Q: The target is PTS lactose/cellobiose transporter subunit IIA from Erysipelotrichaceae, and the binder is a 70-residue minibinder.

Target sequence: MEALENVSFQIISYAGSAKAKCYEALQAVKAGDFEKAELLLKEGQELFIEAHKVHTQLIQKEANNEAVTPTLLLIHAEDQLMNAEISREYLLEIIALQKEVAQLKKEK

Starting design: SSRRERLPDASTRIGEQQEAANRVLERYLERRAAGGGEPDPEADAESARELFEIDRKTEQAERDFFEALR

Structure prediction before any mutation:
């Protein structure tokens, strides 16, 4: 494992990129481009998987009594991962509702 | 900007801030490679400050996004 800063930056990058994809997907839904939205959500999911892989390495170290001294940057990275995960959950629900609204508007 | 333009603008700003964060990571990796893997505390602190400022701007863009979504 690289330096703690490297791991922290990777988590921030993957988690933030995943969240950005989810926002872009909601914008695509509002523009009526549902195929683009689904592609963006898939890309976002893959980025979340990468963020969790890196994060799991830290958890495994602590479980093996090899814990690192946390820095503010690492704490920020943990906050960004949780923020991205929660944001994704709510954005997925909003996307589902927006698709339903769009369908109802077409039926009128 | 008009209300119709605010949602795409906010979405673009979220993406732009994430690209800025990715560039901070890239510069950090380049510095570590050039320095033989050794930390540079002052440069690393600057990178952290940049990431915290990017976070603040992202939060504002996210607020603007949902205001435009309404």
């Amino acid at each position: 494992m690289e330096a703690l800063e490297n791991v922290s930056f990777q988590i921030i990058s993957y988690a933030g990129s995943a969240k950005a994809k989810c926002y872009e997907a909601l914008q695509a839904v509002k523009a009526g481009d549902f195929e683009k939205a689904e592609l963006l959500l898939k890309e976002g999911q893959e980025l979340f998987i990468e963020a969790h892989k890196v994060h799991t390495q830290l958890i495994q170290k602590e479980a093996n009594n090899e814990a690192v001294t946390p820095t503010l940057l690492l704490i920020h990275a943990e906050d960004q991962l949780m923020n991205a995960e929660i944001s994704r959950e709510y954005l997925l629900e909003i996307i589902a509702l927006q698709k339903e609204v769009a369908q109802l508007k077409k039926e009128k | 900007s008009s209300r119709r333009e605010r949602l795409p603008d906010a979405s673009t700003r979220i993406g732009e801030q994430q690209e800025a964060a990715n560039r901070v990571l890239e510069r950090y990796l380049e510095r570590r490679a050039a320095g033989g893997g050794e930390p540079d505390p002052e440069a690393d602190a600057e990178s952290a400050r940049e990431l915290f400022e990017i976070d603040r701007k992202t939060e504002q863009a996210e607020r603007d996004f949902f205001e435009a979504l309404r």

How does this design sit on the target?

A: It lays two helices across a helical surface. At one end, binder L7, I14, F65, F66 and L69 cover the patch around target Y23, L26 and K30, and binder E62 forms a salt bridge with target K19. In the middle, binder N22 hydrogen-bonds to target S13, while binder F52 and D55 meet target H76. At the other end, binder L25, Y28, S47 and L51 surround target F9. All structures and outcomes here are computed predictions about the interface, not measurements.

Q: Is I14Y expected to increase affinity for the target?

A: No, a large decrease is expected. Binder I14, on the first helix, fits against target A20 and Y23. The larger tyrosine probably lacks room there, though this candidate has no reliable pose to confirm it. The starting design remains the running best.

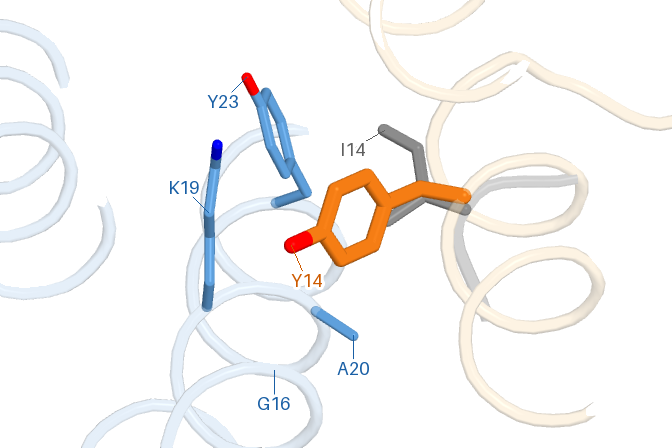
I14Y beside target A20 and Y23, with the old side chain gray, the new one orange and target residues blue. In every panel, a dashed line is a polar contact in that particular model; the text goes by what most predictions agree on, which may be fewer bonds.

Q: If we swap in L7Q/N22D/L25I/D55P, does the binder hold on any differently?

A: Yes, it is predicted to lose much of its hold. The original residues touch target Q27 and K30, S13, F9, and H76 and Q80, respectively, and the new contacts are uncertain. Proline may disturb the second helix, but no single mutation can be blamed.

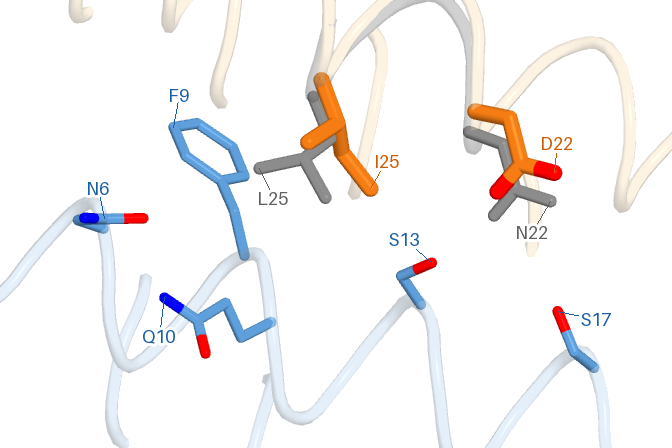
L25I and N22D near target F9 and S13, with the candidate laid onto the earlier design's pose.

Q: Is binding lost with R32H/E62A?

A: Yes, predicted binding declines. Binder R32 only grazes target A3 and E5, whereas binder E62 pairs with target K19 and leans on Y23. Losing that charge pair is a plausible cause, but the mutations come together and the candidate cannot be placed with confidence.

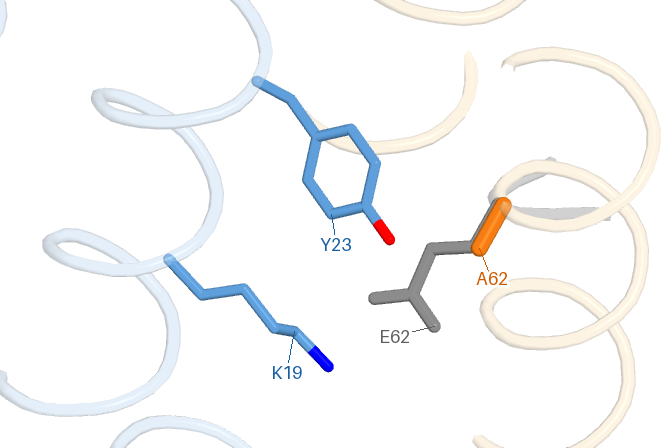
E62A beside target K19 and Y23.

Q: What does L29H/F65V do to the interaction?

A: It loosens the modelled interaction. Binder L29 hardly reaches target N6, but binder F65 rests against target Y23 and L26. A small valine may leave that hydrophobic patch underfilled, although no dependable pose emerges and the histidine could also contribute.

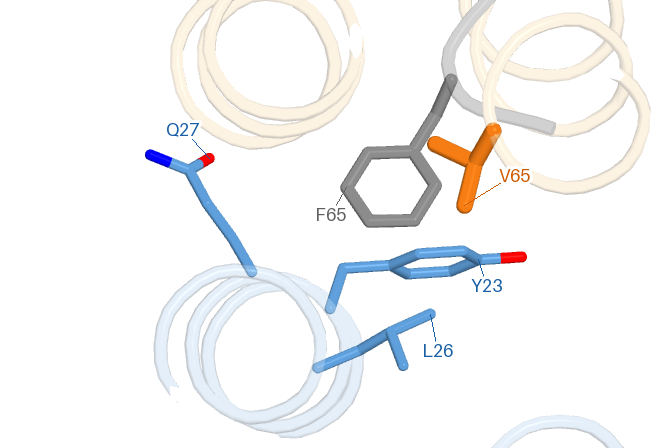
F65V beside target Y23, L26 and Q27.

Q: Verdict on D55A?

A: Neutral, by prediction. Binder D55 lies against target H76 and hydrogen-bonds to Q80, while alanine only brushes both. Those contacts seem dispensable in this design. The mutation is not kept.

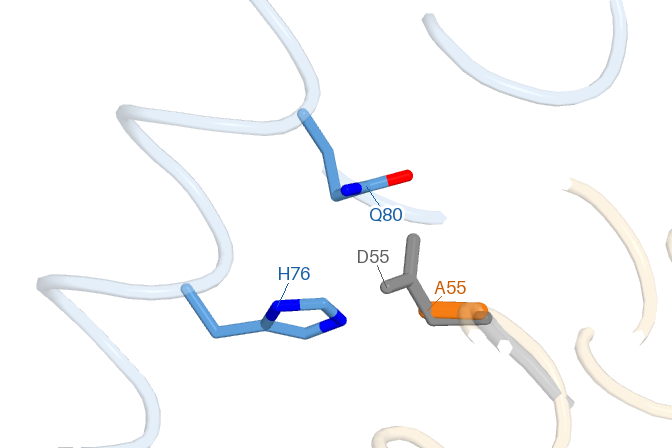
D55A beside target H76 and Q80.

Q: Could you say whether G15N is a favourable change?

A: Yes, it is predicted to be favourable. Binder G15 has no stable target contact, and asparagine just reaches target A20 and E24. Such light contact explains little, though replacing a flexible glycine might steady the first helix. G15N enters the running best.

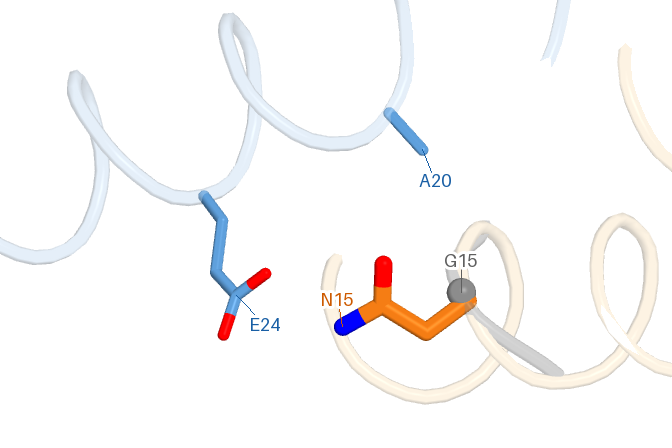
G15N beside target A20 and E24.

Q: Is L25P expected to increase affinity?

A: Yes, an increase is expected. Proline sits against target F9, as leucine does. Elsewhere, binder N15, V24 and L51 gain packing against target E24, F9 and H76, respectively. Proline usually strains a helix, so a local bend may be reseating the binder. L25P is carried forward.

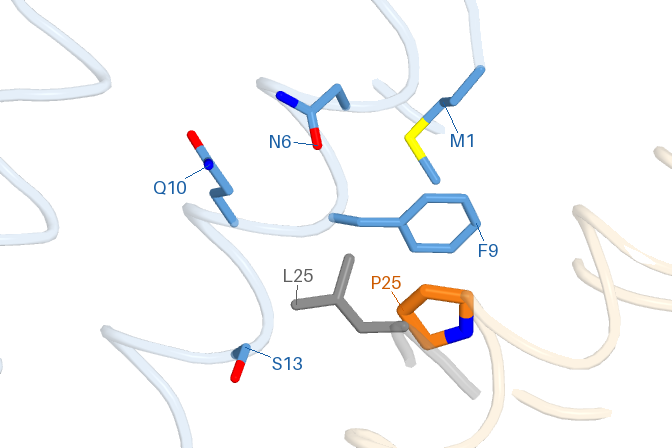
L25P near target N6, F9 and S13.

Q: With L7W/F66L swapped in, does the binder's hold change?

A: Yes, its computed hold is far weaker. Binder L7 lies against target Q27 and K30, but tryptophan finds no lasting contact. Binder F66 reaches target Y23, L91 and I94, while leucine keeps only Y23. Either loss could matter, and neither mutation is kept.

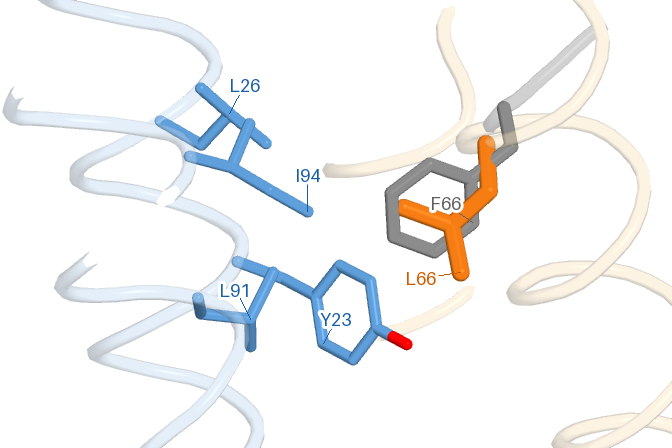
F66L near target Y23, L91 and I94.

Q: Is binding lost with R4E/S11T/Y28F/L29M?

A: No, a gain is predicted. Binder S11 touches target Q27; threonine keeps that contact, adds a hydrogen bond to it and also meets target E24. Binder F28 retains the tyrosine's contacts with target E5 and F9, and position 4 stays off the interface. Binder position 29 trades packing against target M1 for a faint touch on N6, and binder F65 loses contact with target Q27. Threonine is a plausible contributor, but its effect is not isolated. All four mutations join the running best.

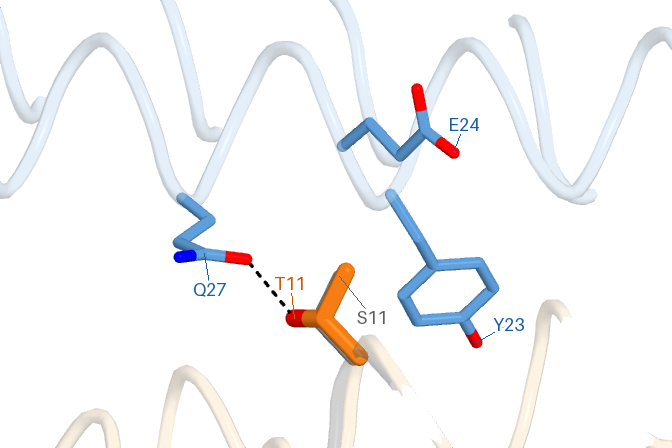
S11T beside target Y23, E24 and Q27.

Q: What does S47T/E59K do to the interaction?

A: It tightens the predicted interaction. In the running best, neither of these second-helix positions has a steady target contact. Threonine, with its extra methyl group, reaches target F9, and lysine skims Q80. Binder D55 also moves its hydrogen bond from target H76 to Q80 and settles against H76. The credit cannot be divided, and both mutations are kept.

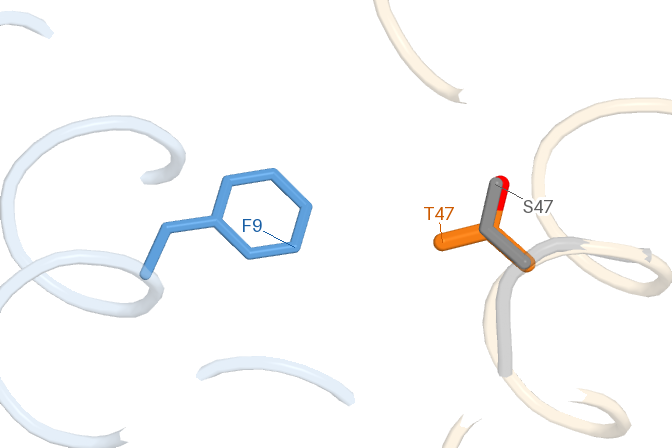
S47T beside target F9.

Q: Verdict on N22I?

A: Detrimental, by prediction. Binder N22 hydrogen-bonds to target S13, whereas isoleucine's side chain cannot and only grazes S13 and S17. Binder Q18 gains hydrogen bonds to target S17 and the S13 backbone, apparently too little compensation. These serines seem to suit a polar partner, and N22 stays.

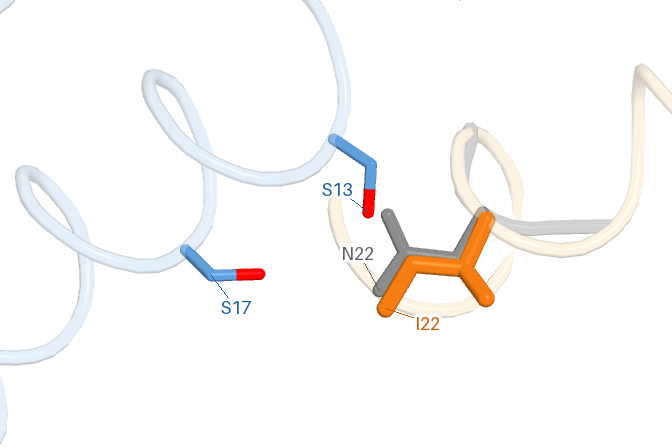
N22I beside target S13 and S17.

Q: Is E62D/F66L a favourable change?

A: No, it is predicted to be strongly unfavourable. Aspartate preserves the contacts with target K19 and Y23, salt bridge included. Leucine loses target L91 and I94 and scarcely reaches Y23, while binder L51 slips off target H76. Both candidates containing F66L fare badly, which suggests that the ring's reach matters, though neither tests it alone.

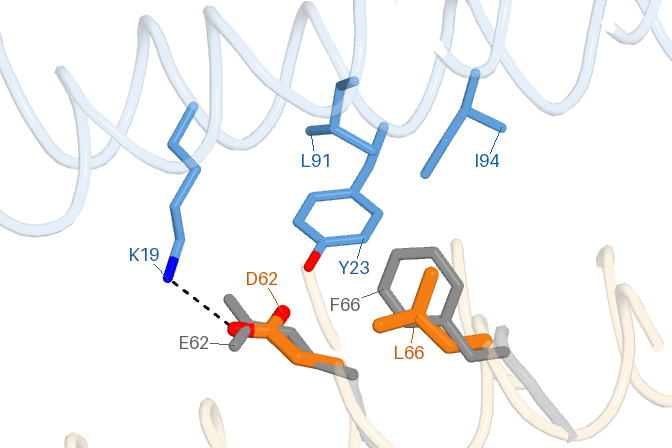
E62D and F66L near target K19, Y23, L91 and I94.

Q: Is P25M/L51F/D55G/F65W expected to increase affinity?

A: No, a large decrease is expected. In the running best, binder P25 meets target F9, binder L51 and D55 meet target H76, and binder F65 meets target Y23 and L26. Larger side chains may crowd these sites and glycine may loosen the helix, but without a trustworthy pose the cause stays open.

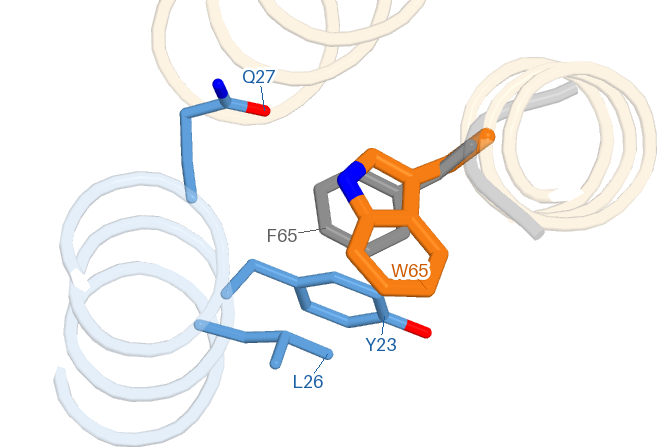
F65W beside target Y23, L26 and Q27.

Q: If we swap in L69N, does the binder hold on any differently?

A: Yes, it loses much of its predicted hold. Binder L69, at the end of the second helix, rests on target L26 and K30, while asparagine makes no stable contact. Leucine probably supplies a nonpolar surface that suits the target's leucine and the carbon chain of its lysine.

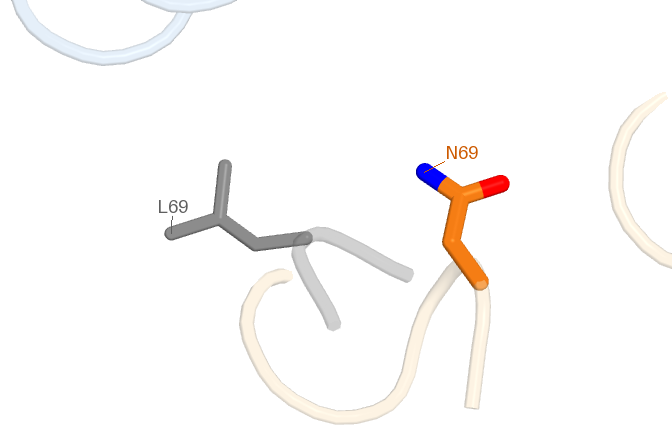
L69N, with the old binder laid onto the new pose and no target residue close enough to be drawn.

Q: Is binding lost with E62G?

A: Yes, computed binding declines. Glycine gives up the salt bridge to target K19 and nearly all contact with Y23. This single mutation supports a role for binder E62, though glycine's flexibility may add to the cost.

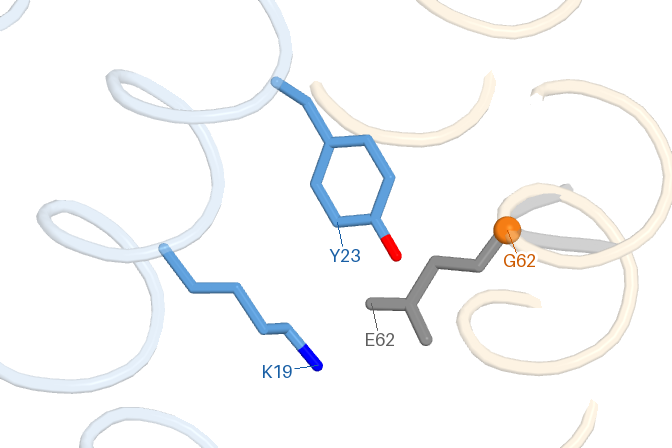
E62G beside target K19 and Y23.

Q: What does L51R/E62K do to the interaction?

A: It greatly loosens the modelled interaction. Binder L51's nonpolar side chain beside target H76 becomes charged, and the binder's partner for target K19 turns positive. Repulsion and the cost of burying a charge are both plausible, but the new pose is too uncertain to tell.

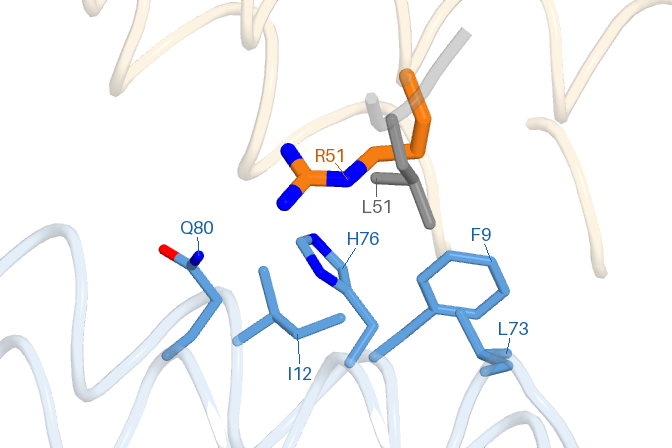
L51R near target F9, I12, L73 and H76.

Q: Verdict on N15G?

A: Neutral, as predicted against the running best. Binder N15 now touches and hydrogen-bonds to target E24, and glycine has no steady contact. The contacts do not explain why undoing an earlier gain makes so little difference; perhaps the intervening mutations make it redundant. N15 is retained.

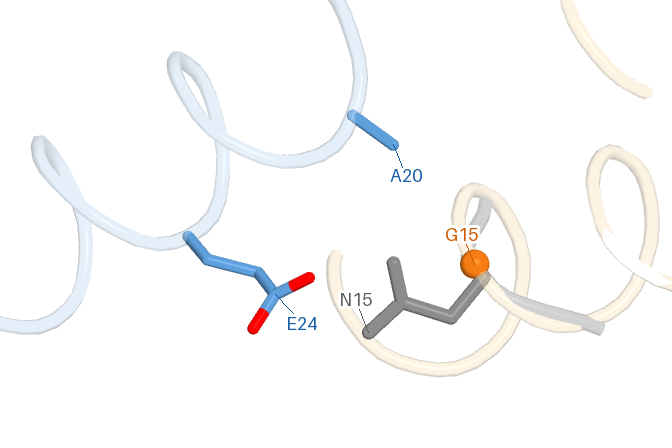
N15G beside target A20 and E24.

Q: Could you say whether L51K is favourable?

A: No, it is predicted to be strongly unfavourable. Lysine still lies against target H76, as leucine does, but binder F52 and D55 lose their packing there, and D55 loses its hydrogen bond to target Q80. Binder Q18 gains contact with target A20. A positive charge in these largely hydrophobic surroundings seems to unsettle the neighbouring residues.

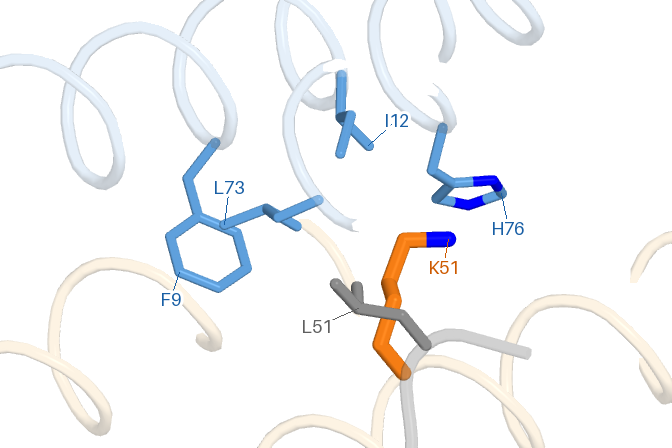
L51K near target F9, I12, L73 and H76.

Q: Which design is best overall?

A: The one carrying R4E/S11T/G15N/L25P/Y28F/L29M/S47T/E59K. It is predicted to bind far better than the start, and its interface is modelled with confidence.

Final design: SSREERLPDATTRINEQQEAANRVPERFMERRAAGGGEPDPEADAETARELFEIDRKTKQAERDFFEALR

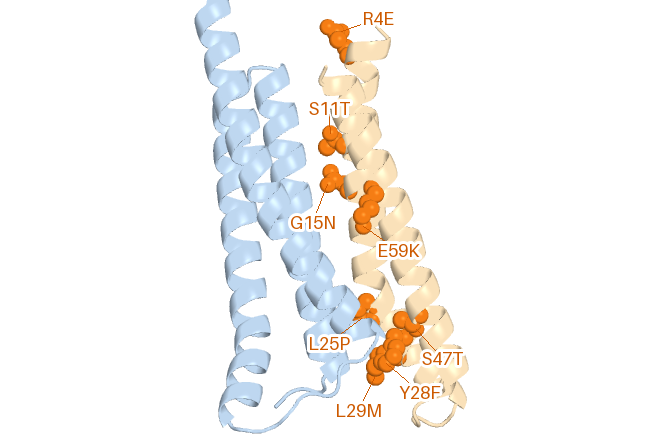
The whole final complex, with the target pale blue, the binder pale orange and side chains that differ from the start as orange spheres.

Q: What does this target want from a binder?

A: The predictions favour hydrophobic side chains of the right size around target Y23, L26, K30 and I94, supplied by binder L7, I14, F65, F66 and L69. Single mutations support I14 and L69, while evidence for the others comes from combined changes. Beside that patch, they favour an acidic residue at binder position 62, facing target K19.

Along the first helix, the favoured design uses small polar side chains: binder N22 hydrogen-bonds to target S13, and binder T11 to target Q27. It surrounds target F9 with binder V24, P25, F28 and T47, and covers target H76 with the nonpolar binder residues L51 and F52. The hydrogen bonds from binder N15 and D55 appear optional in the designs where each is removed alone.

The predictions argue against a bulky ring at binder position 14, a hydrophobic replacement at 22, a positive charge at 51, loss of the acid at 62 and a short polar side chain at 69. With less certainty, they also argue against shrinking the phenylalanines at 65 and 66.